The target was a PepSY domain-containing protein.

Target sequence: MTQKSLADSVERERSQAEAGAREFIKQKHSRVERIFLRTVYRERNTWVLHGEVQFKRAYFFGAERSFRLQINPETGEVASYEEHAVSRRNEVK

Starting antibody Fv, with its heavy chain (HC) and light chain (LC) each numbered sequentially: VH: EVQLVESGGGLVQPGGSLRLSCATSGYTFDIYSMHWVRQAPGKGLEWVASINPKYDVPNYNQRFKGRFTISLDKSKRTAYLQMNSLRAEDTAVYYCASKTKYGLDYWGQGTLVTVSS VL: DIQMTQSPSSLSASVGDRVTITCRASQSLIGLLRRPVHWYQQKPGKAPKVLISYVSRLQSGVPSRFSGSGSGTDFTLTISSLQPEDFATYYCQHNYFNRLTFGQGTKVEIK

Structure prediction before any mutation:
Amino acid sequence: MTQKSLADSVERERSQAEAGAREFIKQKHSRVERIFLRTVYRERNTWVLHGEVQFKRAYFFGAERSFRLQINPETGEVASYEEHAVSRRNEVK
Amino acid sequence: EVQLVESGGGLVQPGGSLRLSCATSGYTFDIYSMHWVRQAPGKGLEWVASINPKYDVPNYNQRFKGRFTISLDKSKRTAYLQMNSLRAEDTAVYYCASKTKYGLDYWGQGTLVTVSS
Amino acid sequence: DIQMTQSPSSLSASVGDRVTITCRASQSLIGLLRRPVHWYQQKPGKAPKVLISYVSRLQSGVPSRFSGSGSGTDFTLTISSLQPEDFATYYCQHNYFNRLTFGQGTKVEIK
């Protein structure tokens, strides 16, 4: 396996992890509007994904949540999932 | 020992609905994902759906999008497959199976669904 | 999604023969640290049974005459010396994360 071939394979695996995370979040929540994947990296034998999910016509102030998700690349299973409300911050200055 | 027993198969007319059950014993719902796999008469295996028991998150073969729903009742140690808008091509033996790190390692005996006028 | 194409669809063989079944993935699986390609055996009227996990890992209780190999797009199941109890249908299977895909199966019949 060449170095270019390995890099291509890692990128394919990353894309698979991203797709898996998006599917998991869409299935866990109703009315998902958008999913932002902010940070995606490999840690040992798992993919770690951080991001935010926004909801359609959600009447929650802040209408989005942040998440951290880990996927086992061998099985495609979500090994962990954490989700937090995104607090409205004072954006002055 | 893990045991999986399917039930709820039978004869149904096209456009009809049917709910399959997979009763489990020895199954730890927090560890192993539950899968439905079907096999039409004389044909190969086809994966239908799975559910992550820890987070209750389903996944579907896109061929069945919108028609089939997988779910769990942990208190009854039972998984379900709700099948709607059934068609003749849905005629098959439906297996429930449990996925371990070695693949679909535990299987039930299957239940036959026949969709015919 | 990744599709798995098996060949042959069926074969006839005698006890003692070496049998090779192949499975081709629609996309290369090179670079996955572990390749979730599994092989199953199914006998008439029975549920399938896992023989080999992750391309080449032989499951407990499976005879050593079974072996698996492959990389990239091409994977094989080999039975080094076919026995009477090995006449069955064999399936390869790949996980694409939470979605599973089976090959169409290979029926091994007695000649």

Every structure and binding outcome here came from computation rather than experiment.

## Step 1: LC L33K

We began in CDR-L1, where LC L33 rested against the target's R42 and was replaced by lysine. Of the two, the starting parent and the variant, neither was predicted to bind better, so the parent stayed. The variant could not be placed reliably, which left the lysine's contacts unknown.

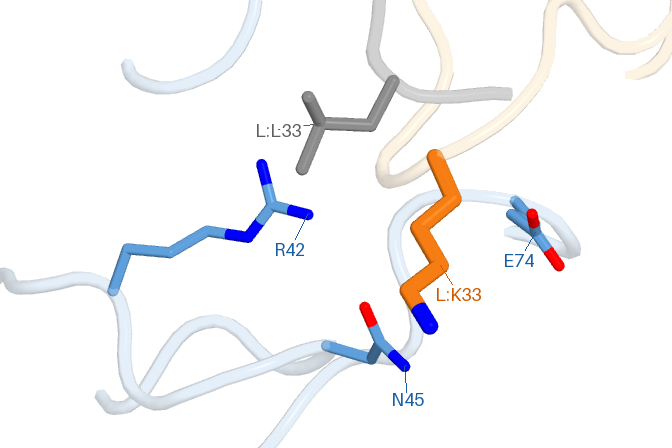
LC L33K is overlaid on the parent's pose near target R42 and E74, with the old side chain gray, the new one orange and target residues blue. In every panel, a dashed line is a polar contact in that particular model; the text follows the consensus of the predictions, so the two can differ.

## Step 2: HC Y55R and HC V57I

Two substitutions came together in CDR-H2. HC Y55 lay against target F24, S80 and Y81 and hydrogen-bonded to the Y81 backbone, while HC V57 touched target F24, Q27 and K28. With both substitutions present, predicted binding appeared diminished, and the pair was dropped. No dependable pose emerged. A charge may have suited this aromatic patch poorly, or isoleucine may have crowded it.

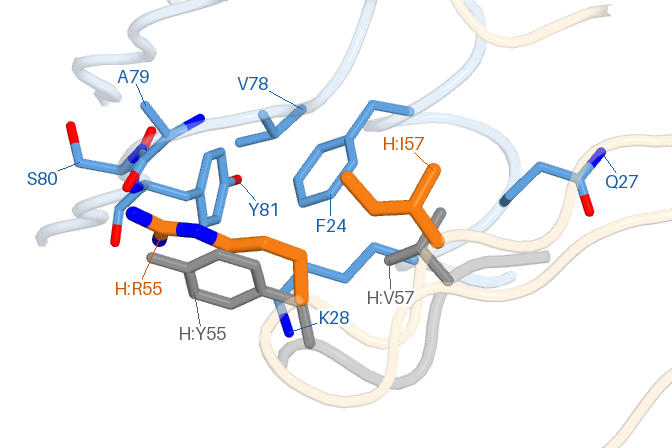
HC Y55R and HC V57I are overlaid on the parent's pose beside target F24, Q27, K28 and Y81.

## Step 3: HC K99S

In CDR-H3, HC K99 formed a salt bridge with target E77 and a hydrogen bond to the target's T75 backbone. The serine variant behaved, in the prediction, as the parent's equal and was not kept. Its pose was uncertain, but serine cannot form a salt bridge, so that charge pair probably contributed little overall.

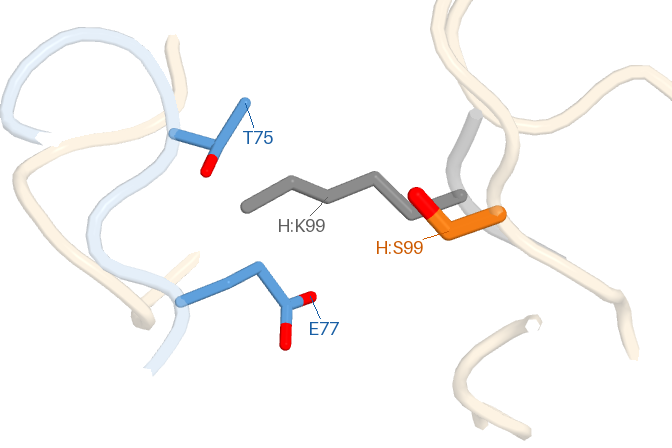
HC K99S is shown with target T75 and E77.

## Step 4: HC N52Q and LC L32F

HC N52, in CDR-H2, only grazed target E77 and V78, and LC L32, in CDR-L1, made similarly faint contact with target S9, E13 and Q16. The computed verdict on the pair was stabilizing for binding, and this variant became the parent.

HC Q52 merely brushed target F24 and V78, whereas LC F32 settled against target Q16. The broad ring may have covered the helix better, although neither substitution was tested alone.

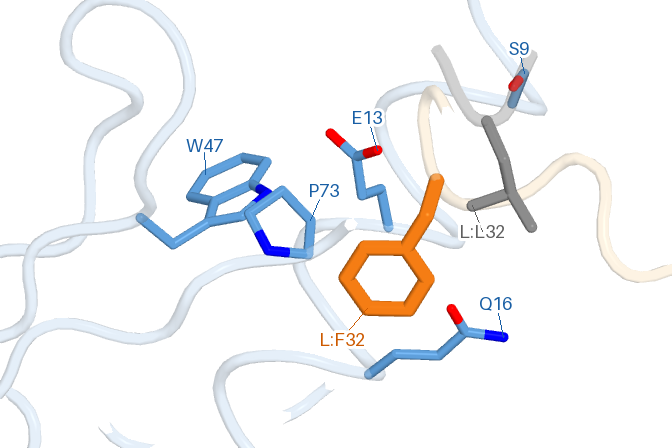
LC L32F is shown with target S9, E13, Q16 and P73.

## Step 5: LC N98F

Over in CDR-L3, LC N98 scarcely reached target G76, E77 and V78. Once phenylalanine took its place, binding was expected to increase relative to the parent, and the substitution was carried forward.

The ring packed against target F24 and V78, though LC Y96 lost its contact with target Q16. The likely gain came from covering two hydrophobic side chains that the small, polar asparagine had left largely unused.

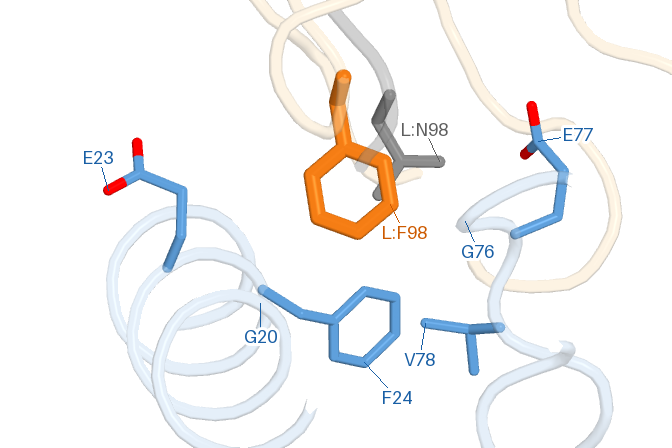
LC N98F is shown with target E23, F24 and V78.

## Step 6: LC R99G

Next door, LC R99 made a salt bridge with target E23, and glycine removed its side chain altogether. Relative to the parent, this made the modelled interaction neither stronger nor weaker, so arginine stayed.

Glycine held no consistent contact. Elsewhere, HC Y32 gained packing on target E77 and HC V57 lost it on target Q27. Perhaps the salt bridge barely repaid the cost of drawing two charges away from water.

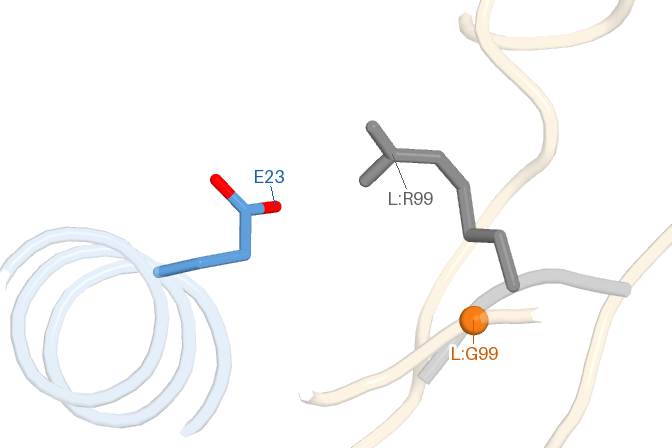
LC R99G is shown with target E23.

## Step 7: LC F97I

Still in CDR-L3, LC F97 lay along the target helix at Q16, A19 and G20. Between the parent and the isoleucine variant, the prediction favored neither, and the parent was retained. Isoleucine kept the contacts with target A19 and G20 but gave up Q16, suggesting that a smaller hydrophobic group was enough here.

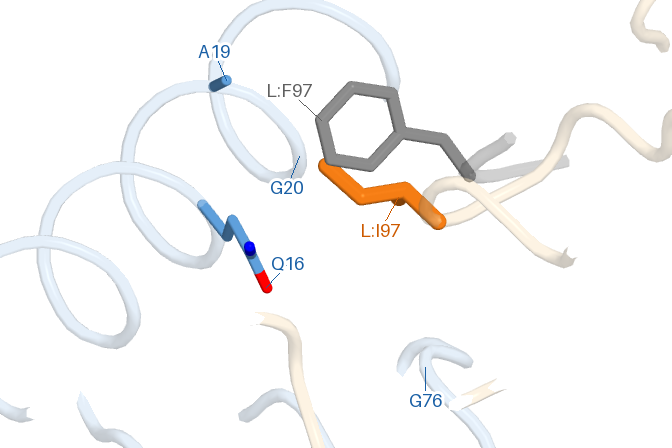
LC F97I is shown with target Q16, A19 and G20.

## Step 8: HC Y55M and LC F32I

This step replaced two rings. HC Y55 touched target F24, V78, S80 and Y81, hydrogen-bonded to the Y81 backbone, and used its own backbone to bond with target K28. LC F32 leaned on target Q16. In the presence of methionine and isoleucine, modelled binding appeared reduced, and neither was kept.

The variant had no trustworthy pose. Losing flat aromatic surfaces or the tyrosine hydroxyl could have mattered, but the two substitutions' effects could not be separated.

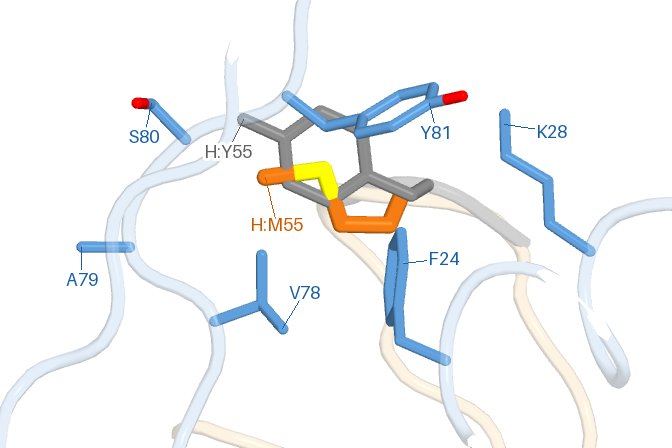
HC Y55M is shown with target F24, K28, S80 and Y81.

## Step 9: HC Y55D and LC F98I

Both old residues packed against target F24 and V78, with HC Y55 also engaging target K28, S80 and Y81. The variant behaved as a severely compromised binder in the prediction and was discarded.

Its contacts could not be established. Plausibly, a short, charged aspartate and a smaller hydrophobic residue stripped cover from the same nonpolar patch, though we could not apportion the loss.

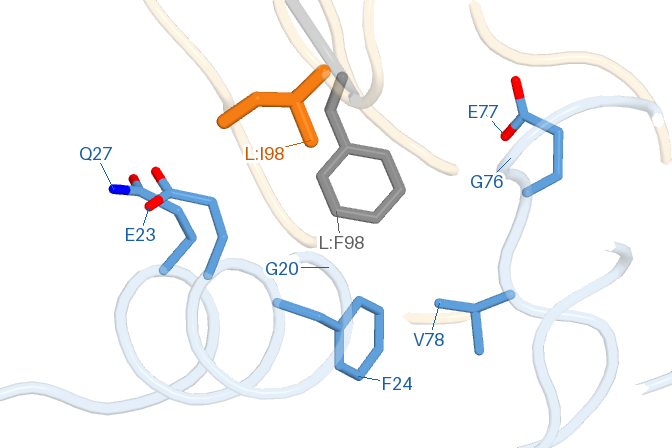
LC F98I is overlaid on the parent's pose beside target E23, F24 and V78.

## Step 10: HC N59L

Back in CDR-H2, HC N59 made only glancing contact with target Q27. Leucine there was computed to be destabilizing for binding, so the parent stood.

The leucine did pack against target E23 and Q27, and HC Q52 gained a hydrogen bond to the target's V78 backbone. But LC F98 came off target F24 and V78, and HC Y55 lost its backbone bond to target K28. The new contacts apparently cost more valuable ones.

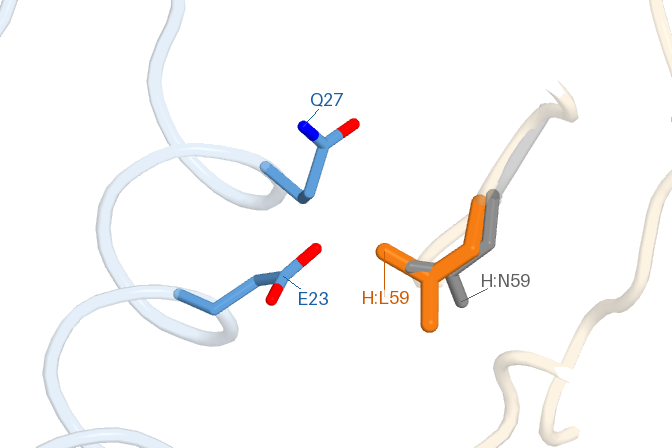
HC N59L is shown with target E23 and Q27.

## Step 11: LC P36Q

LC P36, in CDR-L1, had no lasting contact with the target. Once it became glutamine, binding was expected to rise far above the parent's, and this variant became the new parent.

The glutamine hydrogen-bonded to the target backbone at E74 and T75. The backbones of LC I30 and LC F32 gained bonds to target Q16, and HC Y32 packed against target E77, while LC L33 and LC R34 lost packing on target P73 and E74, respectively. Glutamine supplied hydrogen-bond donors that proline lacks, and removing the rigid ring may also have let the loop settle differently.

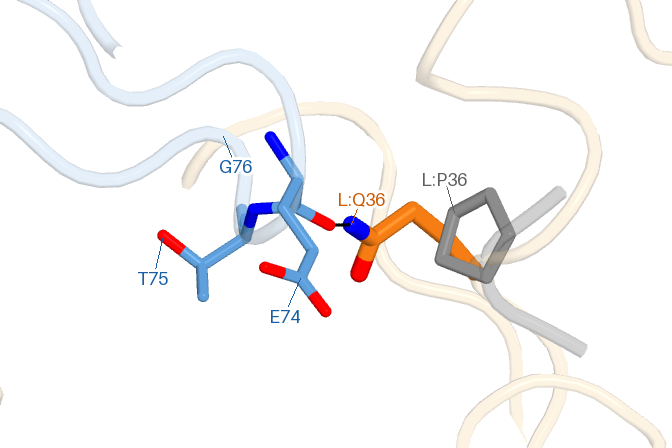
LC P36Q is shown with target E74, T75 and G76.

## Step 12: HC V57W

HC V57 sat against target F24, Q27 and K28. Relative to the parent, tryptophan there made the predicted interaction much weaker, and valine stayed.

The indole reached target F24 and Y81 but left Q27 and K28. HC Y55 lost its packing on target Y81 and its backbone bond to target K28, and HC Q52 lost target F24. The bulky ring seemed to compete with its own neighbors.

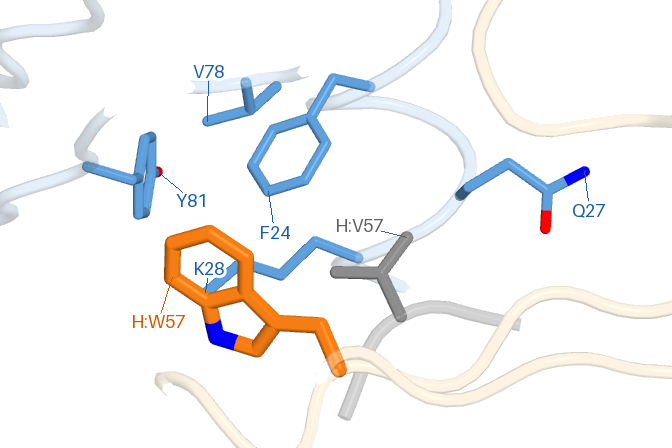
HC V57W is shown with target F24, Q27, K28 and Y81.

## Step 13: LC Y54R

In CDR-L2, LC Y54 rested on target T75. Of the parent and the arginine variant, neither emerged as the better predicted binder, so tyrosine remained.

Arginine only skimmed target E74 and T75. LC R35 took over the salt bridge to target E74 from LC R57, and LC Q36 lost its bond to the target's T75 backbone. The extra charge seemingly just reshuffled partners.

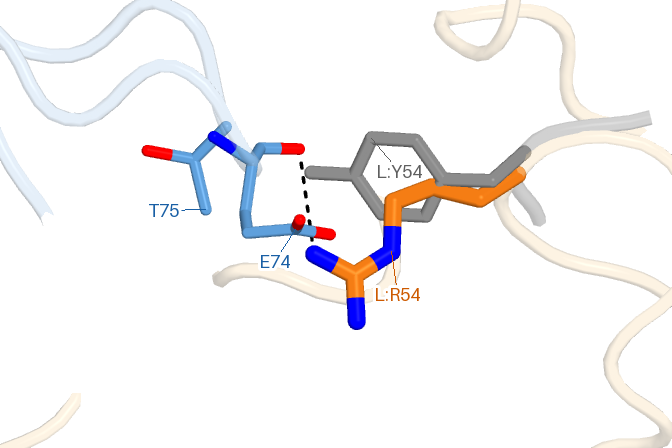
LC Y54R is shown with target E74 and T75.

## Step 14: HC K99R and LC F32R

HC K99 paired with target E77. LC F32 by now covered target E13, Q16, A17, P73 and G76, with its backbone bonded to Q16. With both arginines present, computed binding appeared greatly diminished, and the pair was rejected.

HC R99 traded the salt bridge for a bond to the target's T75 backbone. LC R32 touched target E13 and P73 and formed a salt bridge with E13, but sat near the positive target R42. New contacts from HC K54 to the target's A79 backbone and LC F97 to target I71 did not compensate. Lost ring packing and charge repulsion were plausible causes, though HC K99R may have contributed.

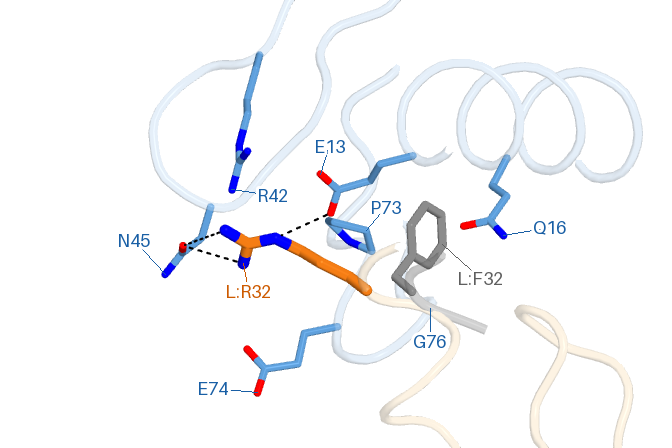
LC F32R is shown with target E13, Q16, R42 and P73.

## Step 15: LC G31T

LC G31, in CDR-L1, lightly brushed target R12 and Q16. The threonine variant was predicted to behave much like the parent and was not adopted.

Threonine packed against target E13 and hydrogen-bonded to Q16. However, LC Q36 lost its bond to the target's E74 backbone, and LC R35 replaced LC R57 as that glutamate's partner. Gains and losses may have cancelled.

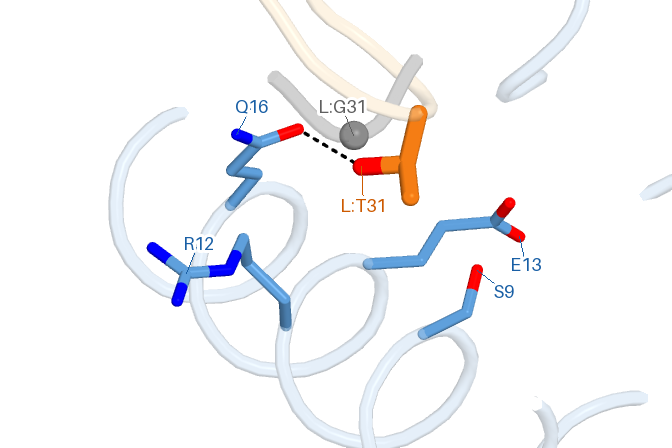
LC G31T is shown with target R12, E13 and Q16.

## What the predictions favored

The best design carried HC N52Q, LC L32F, LC N98F and LC P36Q. It was predicted to bind far better than the start, with moderate confidence in its modelled interface.

Final sequence: VH: EVQLVESGGGLVQPGGSLRLSCATSGYTFDIYSMHWVRQAPGKGLEWVASIQPKYDVPNYNQRFKGRFTISLDKSKRTAYLQMNSLRAEDTAVYYCASKTKYGLDYWGQGTLVTVSS VL: DIQMTQSPSSLSASVGDRVTITCRASQSLIGFLRRQVHWYQQKPGKAPKVLISYVSRLQSGVPSRFSGSGSGTDFTLTISSLQPEDFATYYCQHNYFFRLTFGQGTKVEIK

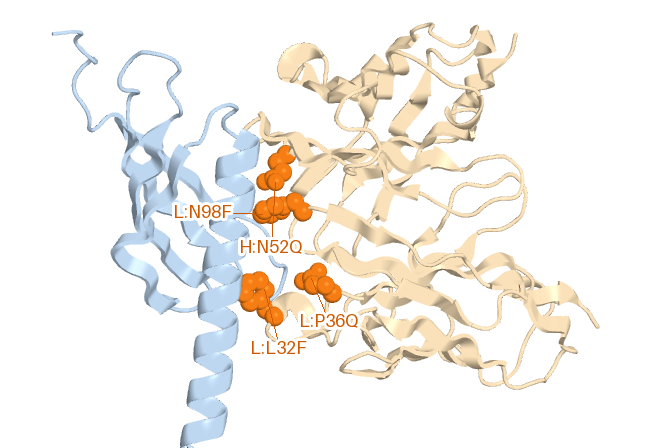
The final complex is shown with the target pale blue, the binder pale orange and the substituted side chains as orange spheres.

So what did this target want? Around its F24, V78 and Y81, the predictions favored aromatic cover from HC Y55 and LC F98, with a compact HC V57 alongside. Along its helix from E13 to G20, they favored hydrophobic residues: phenylalanine at LC 32, and phenylalanine or isoleucine at LC 97. The preferences at HC 55 and LC 32 rested only on paired substitutions. At the target's E74 and T75, they favored a partner for backbone hydrogen bonds, supplied by LC Q36.

The salt bridges from HC K99 and LC R99 each looked dispensable when tested. The things to avoid were great bulk at HC 57, probably charge in place of the interface rings, and new contacts that dislodged established packing, as with HC N59L.